Designing a minibinder against PurS

The target, bacterial phosphoribosylformylglycinamidine synthase subunit PurS: MKARVHVSLKTGVLDPQGKAIGLTLANLGFTGLGEVRQGKLIELELTEDDAEAARKSVEEMCEKLLANTVIENYAIEFEDD

The starting binder, 76 residues long: SSEEDEKLFDIIIDAVEEVAYEIGEEIGDYEKVKKFLDELIKFYRKKFEENGEDPIEILAEMVDIVSDYYYKVKYQ

The predicted pose of the binder on its target:
């Protein structure tokens, strides 16, 4: 079973990486850009066969390590093999 | 070219300075952020000028450090 964890900043949290990228692109001459925001995609291979148990496990991984829940949201998607 | 890399490096430094200004605005302490930023720019200018480090890699490294600094000061 494969899981995809999408980690992104909460609304209203400044994204210095996204801001720097956006400003650099604008200074390189690209136009029509609005806000640029970055996130992380973390892909996990799991040996667990039970979907509910797998979800609970990945949620705990996110709460303990994969996301800083003070400033970040996470979304978990399971992929078909 | 080296001249094109110098232009890109300058663009990157300008972008990082503008982000740092916004951080100083949010935390209410421009002098603290400026001291941090001045040391960071000095370090990466040396890496660029002396070691020929790729400006795109410098951008990635600098924004990572600036982001960690901001979140540490603002939220921790």
């Amino acid at each position: 079973m494969k899981a995809r964890v999408h980690v992104s900043l909460k609304t209203g949290v400044l994204d210095p990486q996204g801001k720097a990228i956006g400003l650099t692109l604008a200074n390189l001459g690209f136009t029509g850009l609005g806000e640029v925001r970055q996130g992380k995609l973390i892909e996990l291979e799991l040996t667990e066969d039970d979907a509910e148990a797998a979800r609970k496990s990945v949620e705990e991984m996110c709460e303990k390590l994969l996301a800083n829940t003070v400033i970040e949201n996470y979304a978990i998607e399971f992929e078909d093999d | 070219s080296s001249e094109e890399d110098e232009k890109l490096f300058d663009i990157i430094i300008d972008a990082v300075e503008e982000v740092a200004y916004e951080i100083g605005e949010e935390i209410g302490d421009y002098e603290k952020v400026k001291k941090f930023l001045d040391e960071l720019i000095k370090f990466y200018r040396k890496k660029f000028e002396e070691n020929g480090e790729d400006p795109i890699e410098i951008l990635a490294e600098m924004v990572d450090i600036v982001s960690d600094y901001y979140y540490k000061v603002k939220y921790q």

The target site combines helical residues (P16, Q17, K19, A20, I21, L23, T24, N27, L28) with loop residues (V13, L14, N68, V70, I71). The binder meets it with helices 1 and 3, and every edit is to the binder. All structures here, and every rise, fall or lack of change in affinity, are computed estimates rather than measurements.

1. What do Y70->H and V73->N do to the starting design? Predicted affinity rises. On helix 3, the smaller histidine ring keeps tyrosine's contacts with target L14 and P16, while position 73 has no lasting contact. Binder Y71 trades a hydrogen bond to the target L14 backbone for one to target N68. Neither edit can be credited alone, and both carry forward.

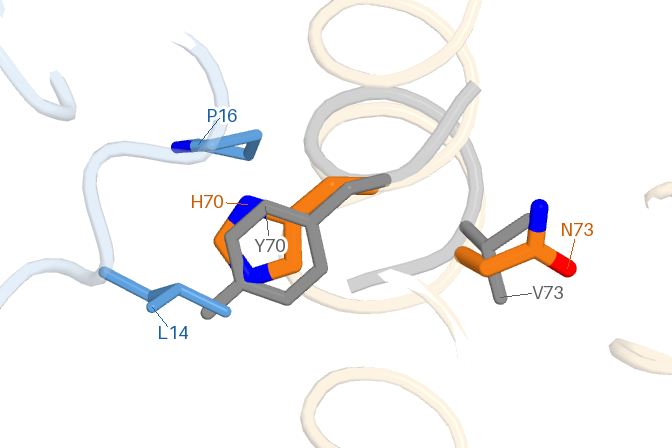
Y70->H and V73->N with target L14 and P16, showing old side chains in gray, new ones in orange and target residues in blue. Dashes in these pictures mark polar contacts in a single prediction; a bond that most other predictions lack is treated as absent in the text.

2. How does adding L8->N, H70->R and Y75->R go? Predicted affinity falls sharply, and the binder's placement becomes uncertain. The replaced residues lie against nonpolar target side chains, including L28, L14 and I71, which probably make poor partners for an amide and two charges.

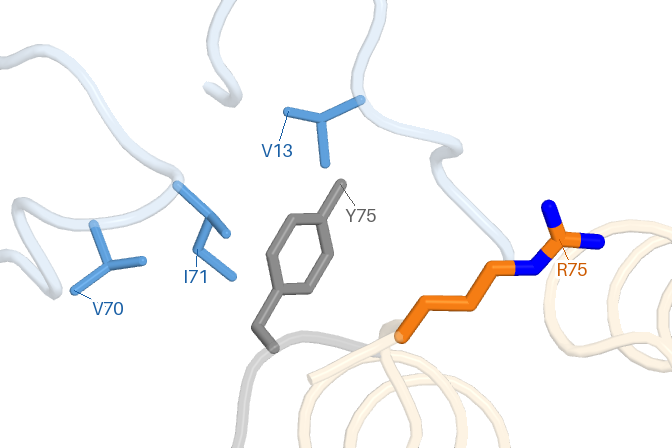
Y75->R, overlaid on the earlier pose, with target V13, V70 and I71.

3. What about L8->H, I11->T, V19->A and Y75->W? There is a large fall in predicted affinity, with no reliable pose. The three helix 1 edits take hydrophobic surface from positions facing target L28, T24 and A20, a plausible cost. The bulkier tryptophan may also contribute.

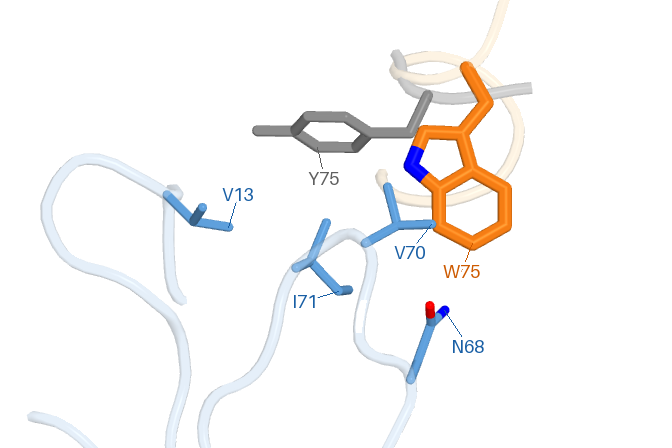
Y75->W, overlaid on the earlier pose, with target V13, N68, V70 and I71.

4. What comes of I11->A with Y71->I? Predicted affinity falls. Binder A11 touches target N27 and L28 but gives up T24. Isoleucine at 71 still meets target I71, yet loses both the packing and the hydrogen bond with target N68. Shorter reach at either position could be responsible.

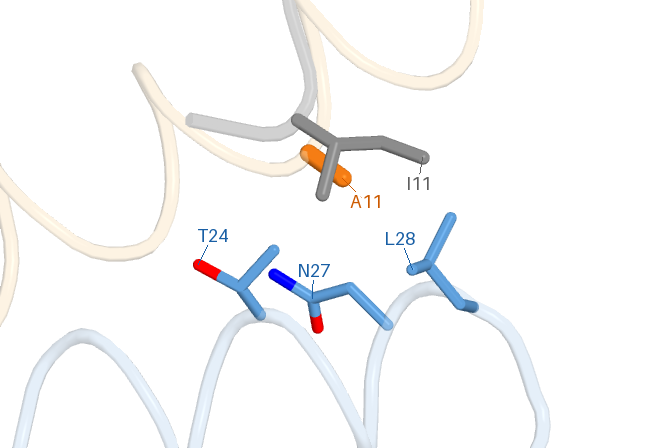
I11->A with target T24, N27 and L28.

5. How do S67->T and H70->Y fare? With this pair, predicted affinity falls. Threonine adds contact with target Q17, and tyrosine covers target L14 and P16 as histidine does. Binder Y71 switches its hydrogen bond back from target N68 to L14, hinting that position 70 influences how its neighbor sits.

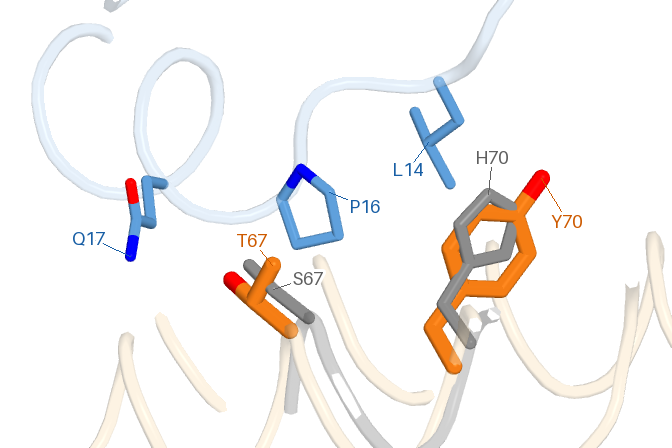
H70->Y and S67->T with target L14, P16 and Q17.

6. What follows from I12->V, I23->V and V63->G? Predicted affinity rises, making this the best design so far. Positions 12 and 23 only graze the target, before and after. Glycine gives up valine's packing on target Q17, while binder L59 gains target A20 and T24, and binder E26 gains target L14. Less bulk may let the helices settle closer.

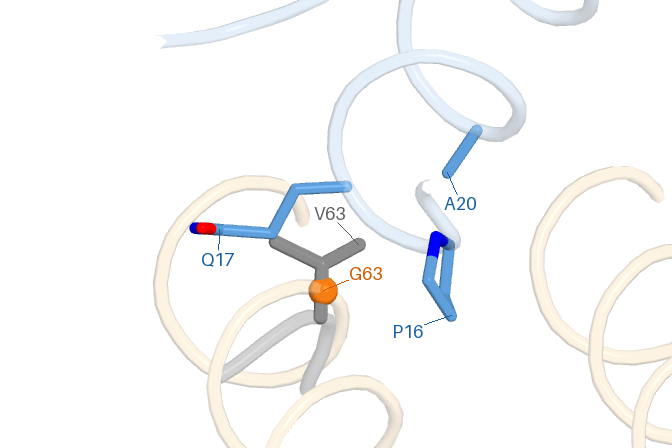
V63->G with target P16, Q17 and A20.

7. Where do A15->E, D64->N, S67->K and Y71->F lead? Predicted affinity falls steeply. Glutamate gains a hydrogen bond to target N27 and lysine a salt bridge with target E72, while hydrogen bonds to target N68 and the Q17 backbone disappear. Fitting long, charged side chains where small ones sit may cost more than the new pairings return.

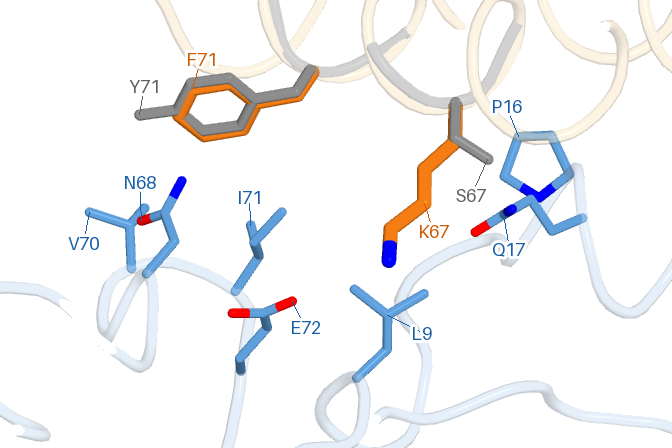
S67->K and Y71->F with target L9, P16, Q17, N68, V70, I71 and E72.

8. What if S67->K and Y71->F come with E18->R and Y75->I? Again predicted affinity falls a long way, and the new contacts cannot be trusted. The edits disturb packing on target L23, P16 and I71 at once. Lysine at 67 is one suspect, though nothing isolates it.

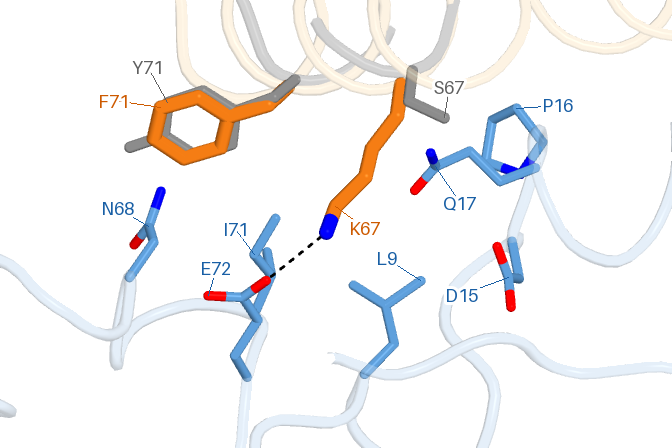
S67->K and Y71->F with target L9, P16, Q17, N68, I71 and E72.

9. How does the binder respond to A15->M and S67->W? Its predicted affinity falls sharply, and no clear binding position emerges. Alanine rests on target L23, while serine sits against target P16 and hydrogen-bonds to the Q17 backbone. One or both spots probably lack room for a large replacement.

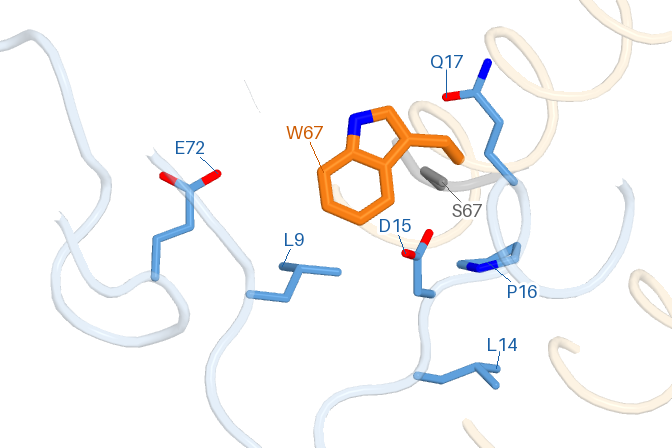
S67->W with target L9, L14, D15, P16, Q17 and E72.

10. What is the effect of A15->E, V19->D and A60->Y? Predicted affinity falls heavily, leaving the pose unresolved. Binder V19 nestles among target P16, K19 and A20, where aspartate would probably bury a charge. Position 60, whose backbone hydrogen-bonds to target Q17, may be too close for a ring.

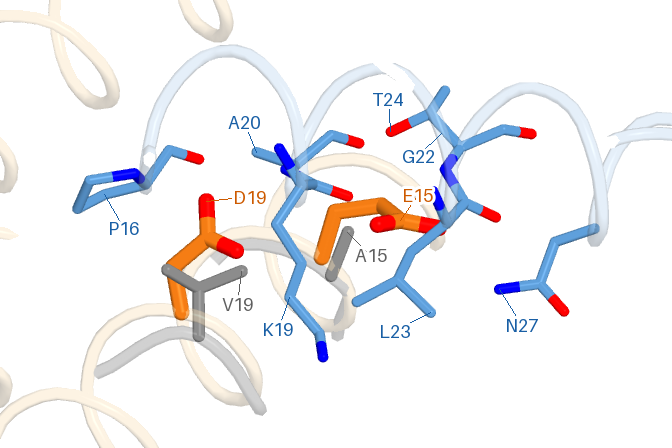
V19->D and A15->E, overlaid on the earlier pose, with target P16, K19, A20, L23, T24 and N27.

11. And A15->E, E22->A, S67->I and Y71->W together? The fall in predicted affinity is large, and the modelled complex is unreliable. Alanine cannot keep the salt bridge with target K19, nor can isoleucine supply serine's hydroxyl to the target Q17 backbone. The four effects cannot be separated.

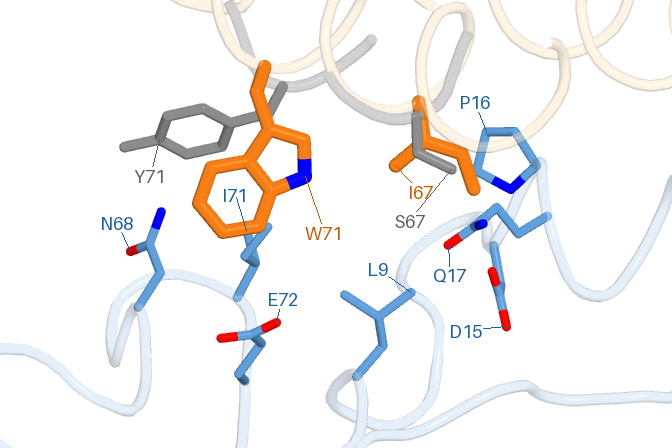
Y71->W and S67->I, overlaid on the earlier pose, with target P16, Q17, N68 and I71.

12. What happens with I11->Y, E26->M, A60->T and G63->Y? Predicted affinity falls far below that of the best design so far, with no dependable placement. Binder A60 and G63 are tiny residues beside target Q17, so enlarging them may push helix 3 away.

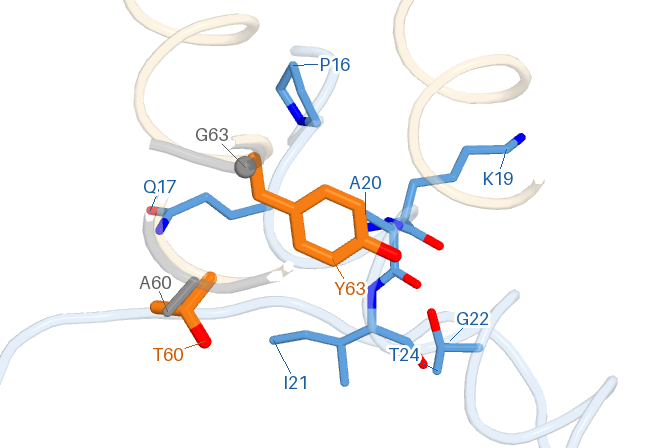
G63->Y and A60->T, overlaid on the earlier pose, with target P16, Q17, A20, I21 and T24.

13. What does pairing S67->T with Y71->F do? Predicted affinity stays about level, and the edits are not kept. Threonine preserves serine's hydrogen bond to the target Q17 backbone. Phenylalanine loses the hydrogen bond to target N68 but lies against target N68, V70 and I71, suggesting that the ring matters more than its hydroxyl.

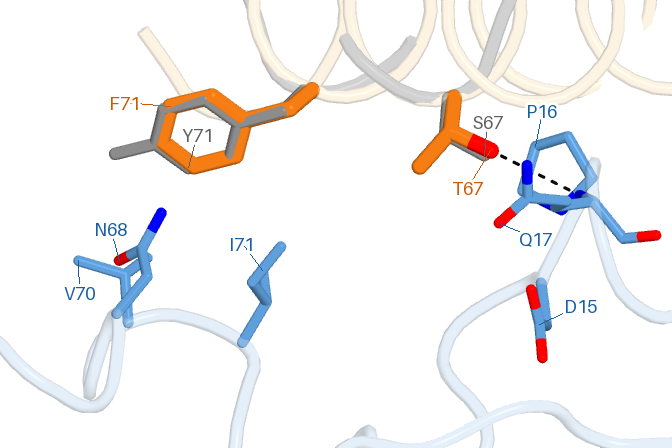
Y71->F and S67->T with target P16, Q17, N68, V70 and I71.

14. How do the reversions G63->V and H70->Y turn out? Predicted affinity falls markedly. Tyrosine keeps histidine's partners, and valine meets target Q17 and A20. However, binder L8, A15 and L59 lose target L28, L23 and A20, respectively, as though the added bulk props the interface open.

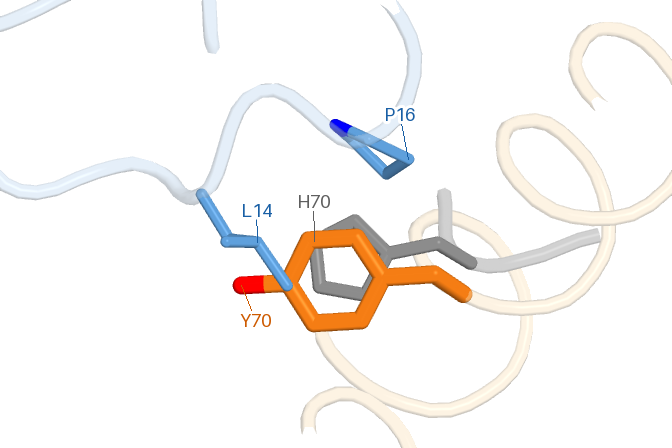
H70->Y with target L14 and P16.

15. What do E22->R and L59->I bring? They bring a steep fall in predicted affinity. Isoleucine retains target A20 and T24 and adds I21. Arginine replaces the salt bridge to target K19 with two neighboring positive charges, making repulsion the likelier cause.

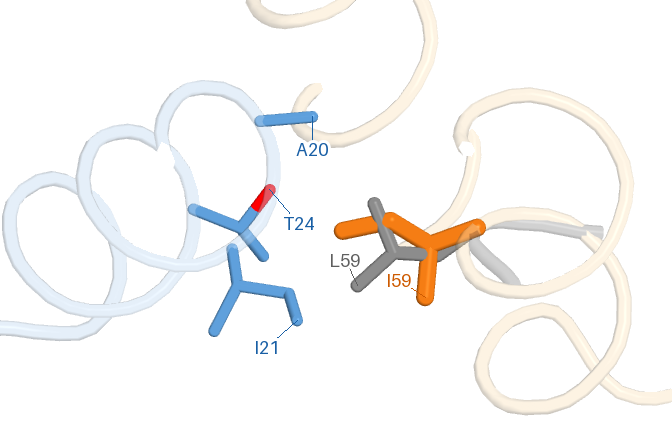
L59->I with target A20, I21 and T24.

16. What results from Y21->E, I56->V, D64->E and S67->A? Predicted affinity rises, and all four edits carry forward. The longer glutamate at 64 rests against target Q17, which aspartate only brushes. Alanine loses serine's hydrogen bond but fits against target P16 and Q17, so that bond appears dispensable. Positions 21 and 56 make no consistent contact, though they may contribute indirectly.

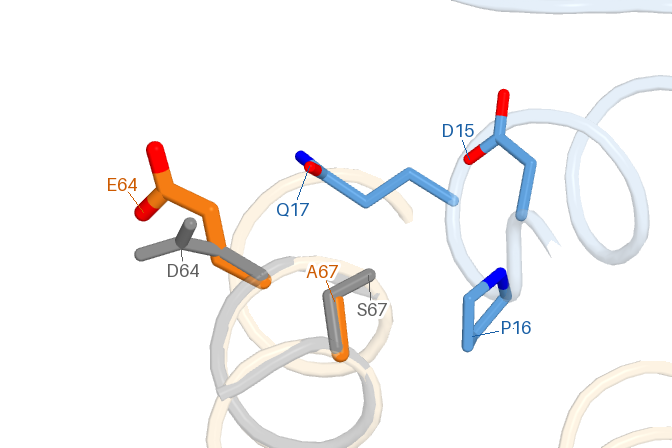
S67->A and D64->E with target D15, P16 and Q17.

17. How do I11->S, E22->R, V66->I and A67->L compare? Predicted affinity falls. Serine scarcely reaches target T24, N27 and L28, and arginine again faces target K19. Position 66 stays on target P16, while leucine exchanges target Q17 for L9. Lost packing, repulsion and crowding could each play a part.

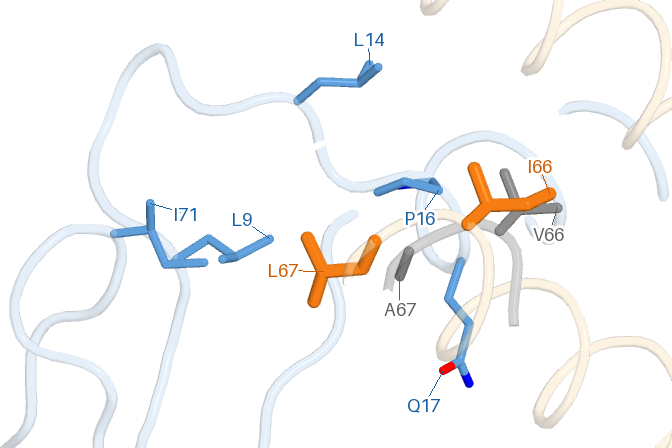
A67->L and V66->I with target L9, L14, P16, Q17 and I71.

18. What about E22->F, A60->S and Y75->L? Predicted affinity falls sharply. Phenylalanine touches target K19 but cannot pair with its charge, and leucine keeps target I71 while losing V70. Position 60 hardly meets the target either way, so the other two edits seem likelier causes.

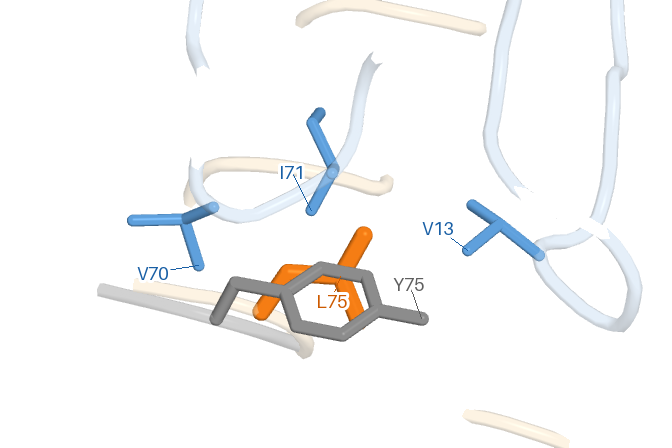
Y75->L with target V13, V70 and I71.

Design 16 is the best overall, with predicted affinity far above the start. It carries I12->V, Y21->E, I23->V, I56->V, V63->G, D64->E, S67->A, Y70->H and V73->N.

Its sequence: SSEEDEKLFDIVIDAVEEVAEEVGEEIGDYEKVKKFLDELIKFYRKKFEENGEDPVEILAEMGEIVADYHYKNKYQ

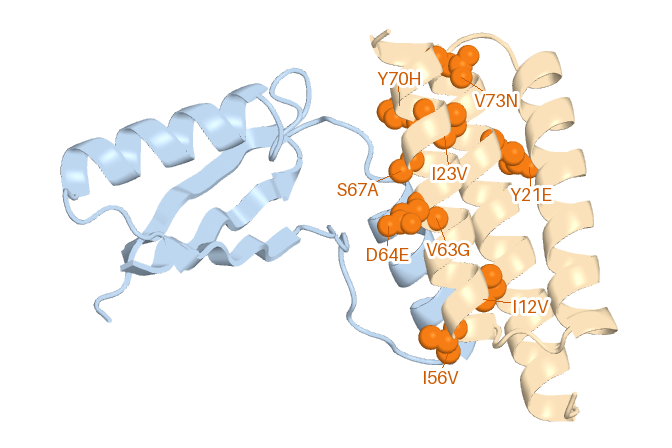
The final complex, with the target pale blue, the binder pale orange and side chains that differ from the start as orange spheres.

What does this target want from a binder? On helix 1, the predictions favor nonpolar L8, I11 and V19 and a small A15 along the target helix, with an acidic E22 opposite target K19. On helix 3, they favor an aliphatic residue at 59 against target A20, I21 and T24, small residues at 63 and 67 near target P16 and Q17, and glutamate at 64 reaching target Q17. They also favor histidine at 70 over target L14 and P16, with tyrosine or phenylalanine at 71 and tyrosine at 75 against target V70 and I71.

The predictions disfavor losing the negative charge at binder position 22, adding bulk at 15, 60, 63 or 67, and putting polar or charged groups at 8, 11, 19 or 75. Because every design combines edits, these preferences are inferred from patterns across designs.